Side-chain swaps in a minibinder against a Micrococcales protein tyrosine phosphatase

The binder covered a patch of the phosphatase formed by its C-terminal helix, a short neighbouring helical turn and an adjoining loop, with nonpolar side chains lying among charged ones. The binder had 80 residues, arranged as two helices joined by a loop. All structures and effects on binding described here were computed, and none was measured.

Target sequence: MPAPFRIMTVCTGNICRSPMAEAVLRARFDAAGLGDRVVVDSGGTSSEELGNPVDPRAARVLQDAGYAVPDGTAHQVTPQDIGEHDLLLPMTVRHANHLRRQARTADDAAKVRMYRSFDPESCVAPERDLDIDDPWYGDDAGFVATLRQIEAAADAIVEHVRGRLPR

Starting binder sequence: NEIIEELERMMEELARQIRAVKDKLAKIRKKMARLRRRRGHGGESEEEEELDEEYERYFRIAVRLVARYNDVKEAYDALV

This is the structural model for those sequences.
Amino acid sequence: MPAPFRIMTVCTGNICRSPMAEAVLRARFDAAGLGDRVVVDSGGTSSEELGNPVDPRAARVLQDAGYAVPDGTAHQVTPQDIGEHDLLLPMTVRHANHLRRQARTADDAAKVRMYRSFDPESCVAPERDLDIDDPWYGDDAGFVATLRQIEAAADAIVEHVRGRLPR
Amino acid sequence: NEIIEELERMMEELARQIRAVKDKLAKIRKKMARLRRRRGHGGESEEEEELDEEYERYFRIAVRLVARYNDVKEAYDALV
């Protein structure tokens, strides 16, 4: 059995945006029959939430939409994480730039792709226009809007990764 | 240089196709919104089901185009 294709979603604290994306992508890979071949986890660029679970508001919005809430805790991304993953999906250009600076090699930096570059409505836009805004300071409607942005790119991510899997 | 130029041409063509499909999806969404306003509170009609199926077909095309655009862009970024 070949090693699985590894994806990490990345935001700042790893309690809102990136766990929501993790949950959505896991569900979509499972629905595509690829759950045994693709591993999705998440991380943050900051240590401020290390060890904390998914934000209760993010968990609620995920549950209401029928997703399993990730049971892990906040993790800070390391250069080793970048080397061990095949694809990193930052939520904002600031996250992307942070990951590219951490990457040990040009090949590792090339694994960094803006999450919303896979959204058909925005995929050809420059990276500065592809942020998924932090819902932390908003209300439940802000978390629902974040979930919709995450969902909009998910199918194209699955199709992109499917093309990369060995036969 | 010839490889880079071909990748640029591919990205331009894929971007045009993506825009065309986006326009199609937008038109379907407008039709669905108008139909749902006219219908009121009832369940989904056969006309709405046909529009949902058409939307799904074009959305799958958009998904494949976006995935391919990202593949080509990755190859392009590796060379420049």
């Amino acid at each position: 059995m070949p090693a699985p294709f590894r994806i990490m979603t990345v935001c700042t604290g790893n309690i809102c945006r990136s766990p929501m994306a993790e949950a959505v992508l896991r569900a979509r890979f499972d629905a595509a029959g690829l759950g045994d071949r693709v591993v999705v986890d998440s991380g943050g660029t900051s240590s401020e939430e290390l060890g904390n679970p998914v934000d209760p508001r993010a968990a609620r919005v995920l549950q209401d939409a029928g997703y399993a809430v990730p049971d892990g805790t906040a993790h800070q991304v390391t250069p080793q994480d970048i080397g061990e993953h095949d694809l990193l999906l930052p939520m904002t250009v600031r996250h992307a730039n942070h990951l590219r600076r951490q990457a040990r090699t040009a090949d590792d930096a090339a694994k960094v792709r803006m999450y919303r570059s896979f959204d058909p409505e925005s995929c050809v836009a420059p990276e500065r226009d592809l942020d998924i805004d932090d819902p932390w300071y908003g209300d439940d409607a802000g978390f629902v809007a974040t979930l919709r942005q995450i969902e909009a790119a998910a199918d194209a991510i699955v199709e992109h990764v499917r093309g990369r899997l060995p036969r | 240089n010839e490889i880079i130029e071909e990748l640029e041409r591919m990205m331009e063509e894929l971007a045009r196709q993506i825009r065309a499909v986006k326009d199609k999806l937008a038109k379907i969404r407008k039709k669905m919104a108008r139909l749902r306003r006219r219908r009121g509170h009832g369940g989904e009609s056969e006309e709405e089901e046909e529009l949902d199926e058409e939307y799904e077909r074009y959305f799958r095309i958009a998904v494949r185009l976006v995935a391919r655009y990202n593949d080509v862009k990755e190859a392009y970024d590796a060379l420049v």

In the starting model, the binder's second helix laid A62, V63, V66 and A67 across target F118, P120, C123, A156 and nearby residues, while its first helix reached target E121 and C123. This design was the initial lead, and each candidate was built from, and compared with, the current lead.

1. V66S with N70I was predicted to be damaging. Binder V66 had nestled among target F118, P120, C123 and A156, while N70 hydrogen-bonded to S117 and lay against F118. The candidate could not be docked reliably and was dropped. A small polar serine probably suited that nonpolar hollow poorly, though the two effects were not separated.

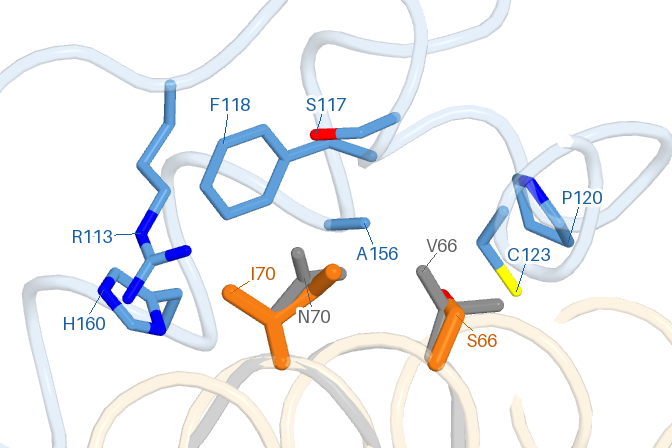
V66S and N70I near target S117, F118, P120, C123 and A156, with old side chains gray, new ones orange and target residues blue. These views use one predicted model apiece and draw its polar contacts as dashes; the text goes by what most predictions agree on, which may be fewer bonds.

2. With A26V, H41G and E74M, the modelled interface improved, giving a new lead. Binder position 74 traded a salt bridge to target R164 for light contacts with D86, A110, K111, R113, H160 and R164. V26 newly grazed target E121, and loop position 41 stayed clear. Flexible methionine may have suited the long side chains around it, but no swap could be credited alone.

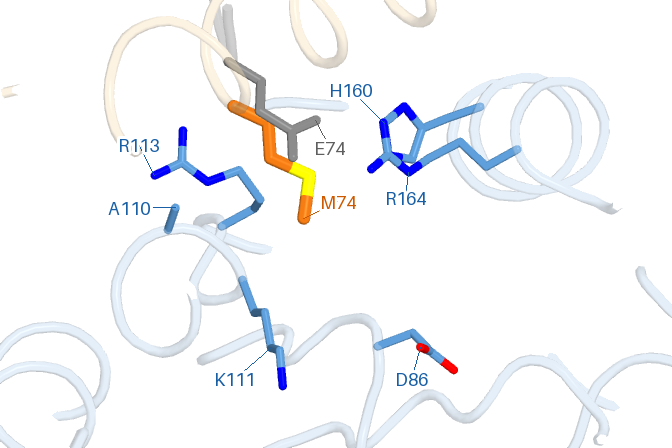
E74M among target D86, A110, K111, R113, H160 and R164.

3. Y55F and N70D were expected to reduce affinity sharply and were discarded. No dependable pose remained. Binder Y55, which had brushed target E121, lost its hydroxyl, while aspartate removed N70's hydrogen-bond donor and put a charge beside target F118. Either could have been costly.

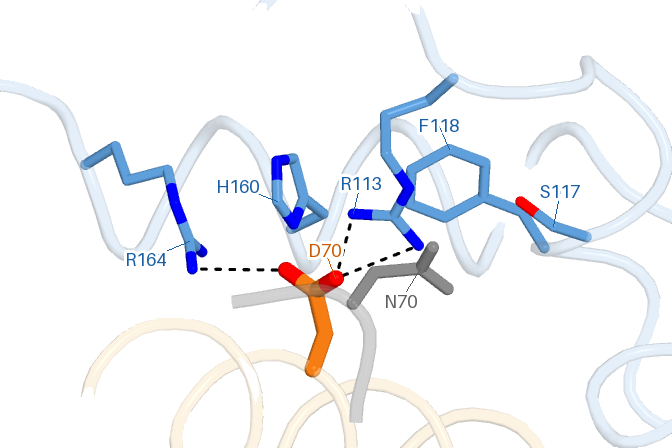
N70D near target S117, F118 and H160.

4. N70V alone was predicted to be advantageous and was carried forward. Valine gave up the hydrogen bonds to target S117 but kept the contact with F118, so a compact nonpolar group apparently served better here. That shifted suspicion in candidate 1 toward V66S, although the larger isoleucine might also have fitted badly.

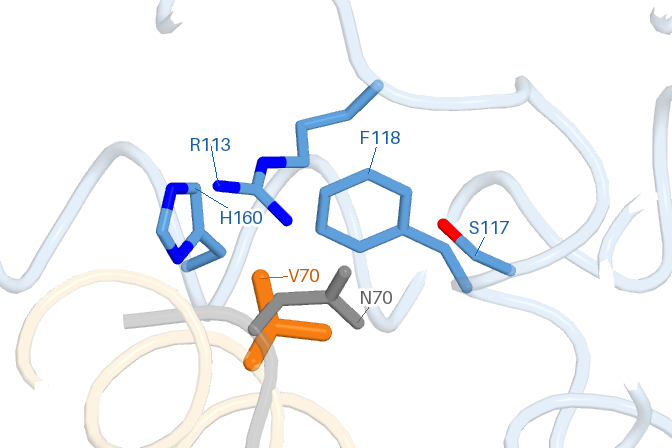
N70V beside target S117 and F118.

5. L35A was predicted to be tolerated, without gain, and the current lead stood. Neither side chain at this first-helix position made lasting contact with the target.

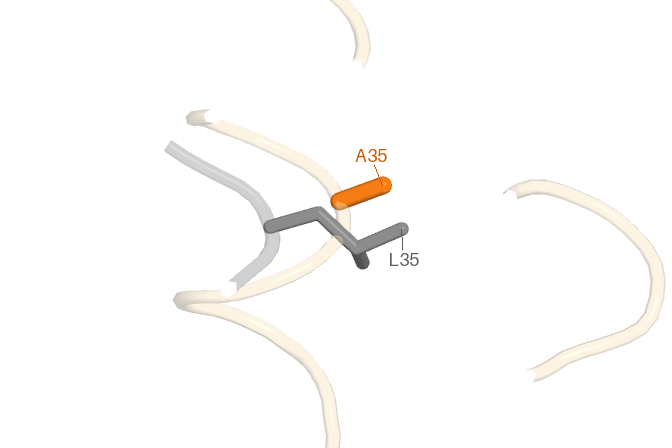
L35A, with no target residue close enough to draw.

6. Together, I3R, R29K, D71T and D77E were expected to enhance affinity, and all were kept. Binder T71 preserved the hydrogen bond to target H160 but lost aspartate's salt bridge to R164, and E77 maintained the one to R113. K29 lacked arginine's bridge to target E121, and position 3 remained uninvolved. Binder F59 and M74 also lost packing against D155 and R164, respectively. These contacts did not explain the gain.

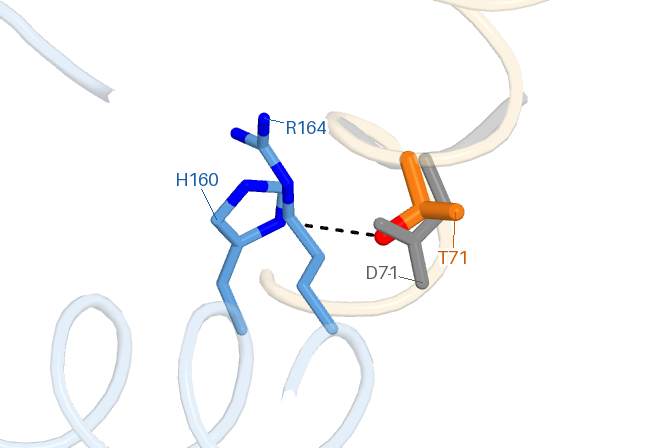
D71T next to target H160 and R164.

7. R39K and E49K left the modelled interface about as good as before and were not adopted. Both binder positions lacked steady target contacts, which may explain why even a charge reversal mattered little.

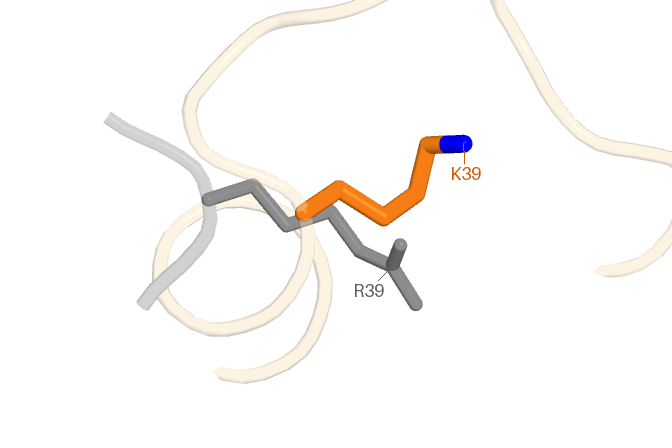
R39K, with no target residue in range.

8. A20P and G43P were predicted to be advantageous, and this candidate became the current lead. Neither position engaged the target. Elsewhere, binder V26 and K29 settled against target E121 and F59 returned to D155, while K22 lost its hydrogen bond to the E121 backbone. Proline can bend a helix or stiffen a loop, so the effect may have come through the binder's shape.

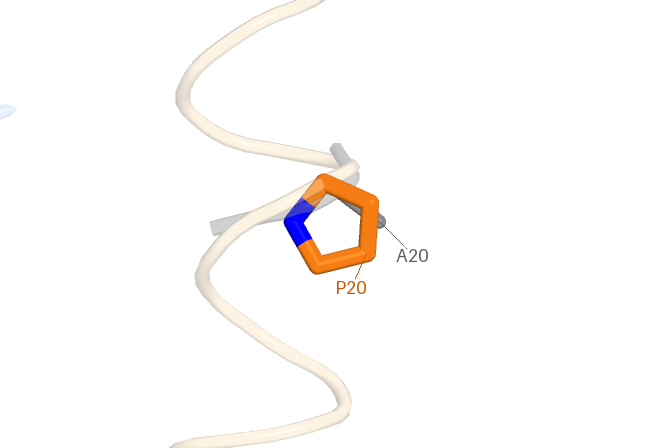
A20P, with no target residue near enough to show.

9. R60K was expected to leave affinity essentially unchanged and was set aside. The swap conserved a positive charge at a second-helix position with no stable target partner.

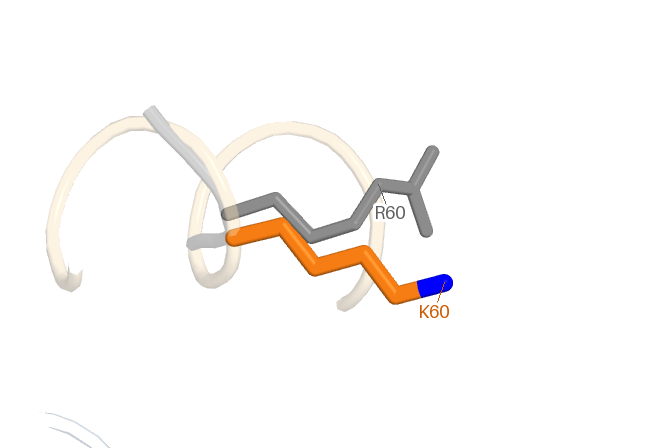
R60K, with no target residue within drawing distance.

10. The pair L35A and E53A was predicted to be tolerated but offered no advantage, so the current lead remained. Neither binder position held onto the target before or after it was trimmed.

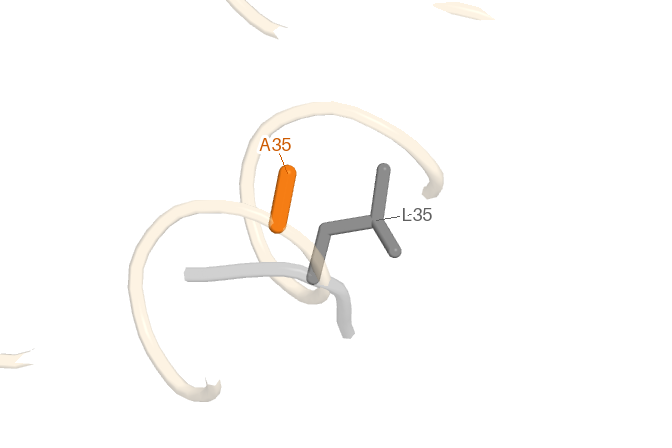
L35A, shown without any nearby target residue.

11. With A15L, Y55L and E77T, the modelled interface deteriorated severely, and the candidate was rejected. Binder A15 had grazed target V124, Y55 had brushed E121, and E77 had formed a salt bridge with R113. Threonine could not supply that charge, nor leucine the tyrosine's ring and hydroxyl. Without a trustworthy pose, the blame could not be apportioned.

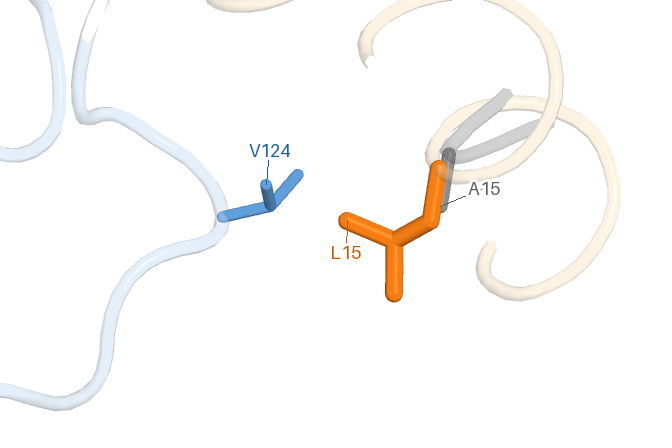
A15L near target V124, with the variant laid onto the earlier design's pose.

12. K22E, L25Y, K29E and E77D were predicted to be highly damaging and were not retained. Both binder lysines had rested against target E121, with K29 by now forming a salt bridge, so glutamates there probably repelled it. Tyrosine added bulk where L25 had skimmed target P120. Aspartate at 77 had paired with target R113 in earlier leads, making it a less likely culprit. The candidate's placement was too uncertain to confirm any of this.

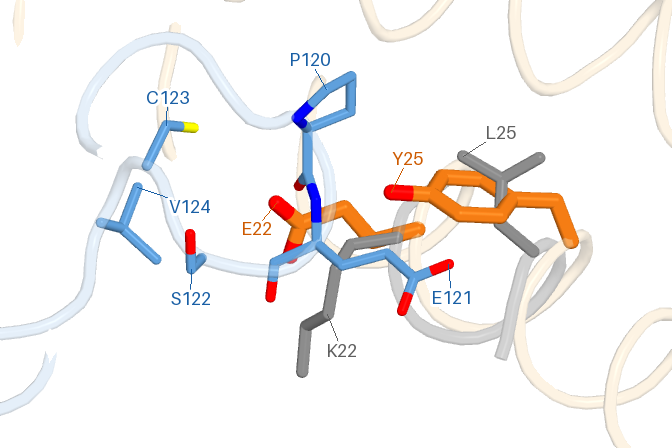
K22E and L25Y near target P120, E121 and C123, with the variant laid onto the earlier design's pose.

13. E5R was predicted to be neutral and was passed over. This charge reversal lay near the binder's N-terminus, where neither residue made a persistent target contact.

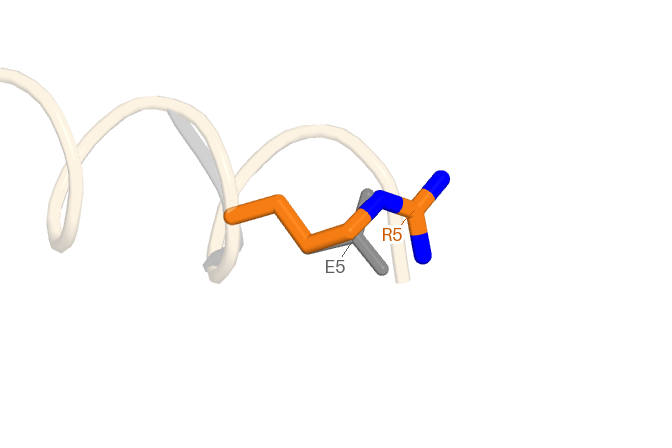
E5R, with no target residue close enough to appear.

14. A67L alone was expected to reduce affinity greatly, and alanine stayed. Its methyl group had fitted against target E159 and H160, whereas the leucine variant found no reliable binding position. The two helices probably approached too closely here to admit a larger side chain.

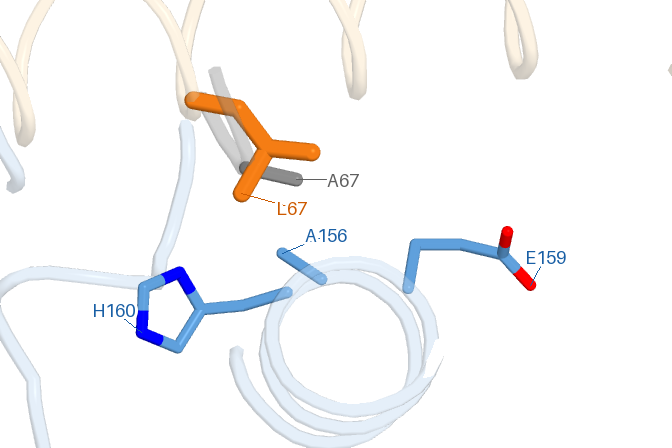
A67L facing target A156, E159 and H160.

15. The modelled interface deteriorated with V26W and Y69L, and neither was kept. Binder V26 had leaned on target E121, but tryptophan made no steady contact despite its size. Leucine only grazed target V124, where Y69 had packed more fully. Either loss could have contributed.

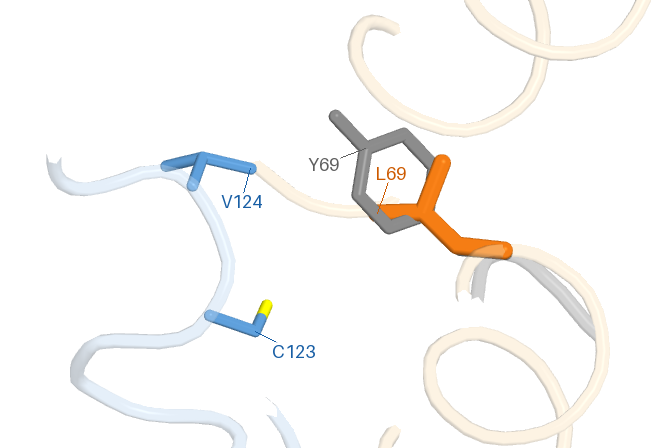
Y69L beside target C123 and V124.

16. A15L with A62G was expected to enhance affinity and gave a new lead. Binder L15 touched target V124 only lightly, as alanine had, and glycine loosened position 62's contact with P120. Meanwhile binder L25 closed onto target P120 and E121, and V26 and Y69 lost their packing against E121 and V124. Removing a methyl group may have let the binder reseat, though neither swap was isolated. The result also suggested that A15L had not been the main problem in candidate 11.

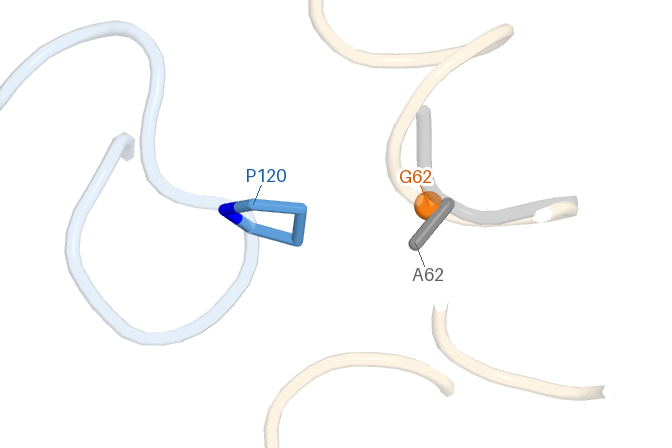
A62G next to target P120.

17. R60K and A78P were predicted to be tolerated, with no clear benefit, and were left out. Binder position 60 again had no target partner. P78, near the end of the second helix, gained a contact with target A110, showing that an added contact need not improve the prediction.

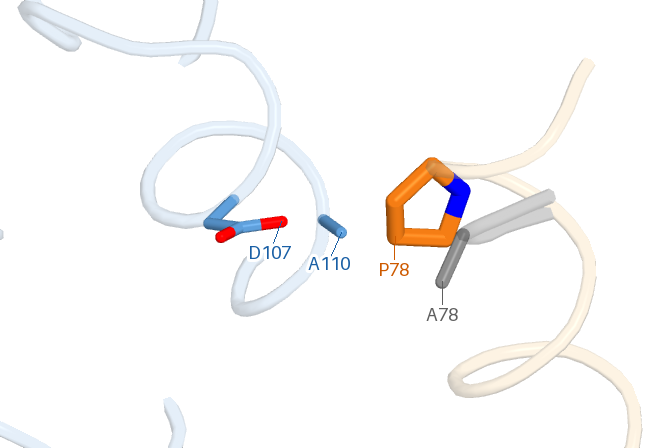
A78P near target D107 and A110.

Candidate 16 was the best design overall, with a confidently modelled interface and much stronger predicted binding than the start. It carried I3R, A15L, A20P, A26V, R29K, H41G, G43P, A62G, N70V, D71T, E74M and D77E.

Final binder sequence: NERIEELERMMEELLRQIRPVKDKLVKIKKKMARLRRRRGGGPESEEEEELDEEYERYFRIGVRLVARYVTVKMAYEALV

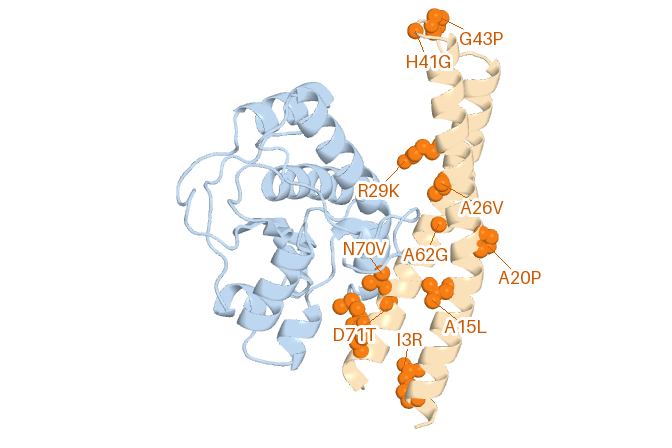
The final complex, with the target pale blue, the binder pale orange and side chains that differ from the start as orange spheres.

For this target, the predictions favored a closely fitting nonpolar face on the binder's second helix: V63 against target D155, A156 and E159, V66 among F118, P120, C123 and A156, A67 against E159 and H160, and V70 on F118. Single swaps gave the firmest evidence, supporting valine over asparagine at 70 and a small side chain at 67. Binder I18, L25 and F59 extended the packing over target C123 and P120.

Around this core, the favored design offered complementary partners, though their separate contributions were untested. Target E121 met binder K22, a salt bridge from K29 and a hydrogen bond from Y55. Target H160 hydrogen-bonded to T71, while R113 met M74 and the acidic E77. The predictions argued against bulk at binder position 67 and, less certainly because those swaps came in groups, against serine at 66, negative charge at 22, 29 or 70, and loss of the tyrosine at 55 or the acid at 77.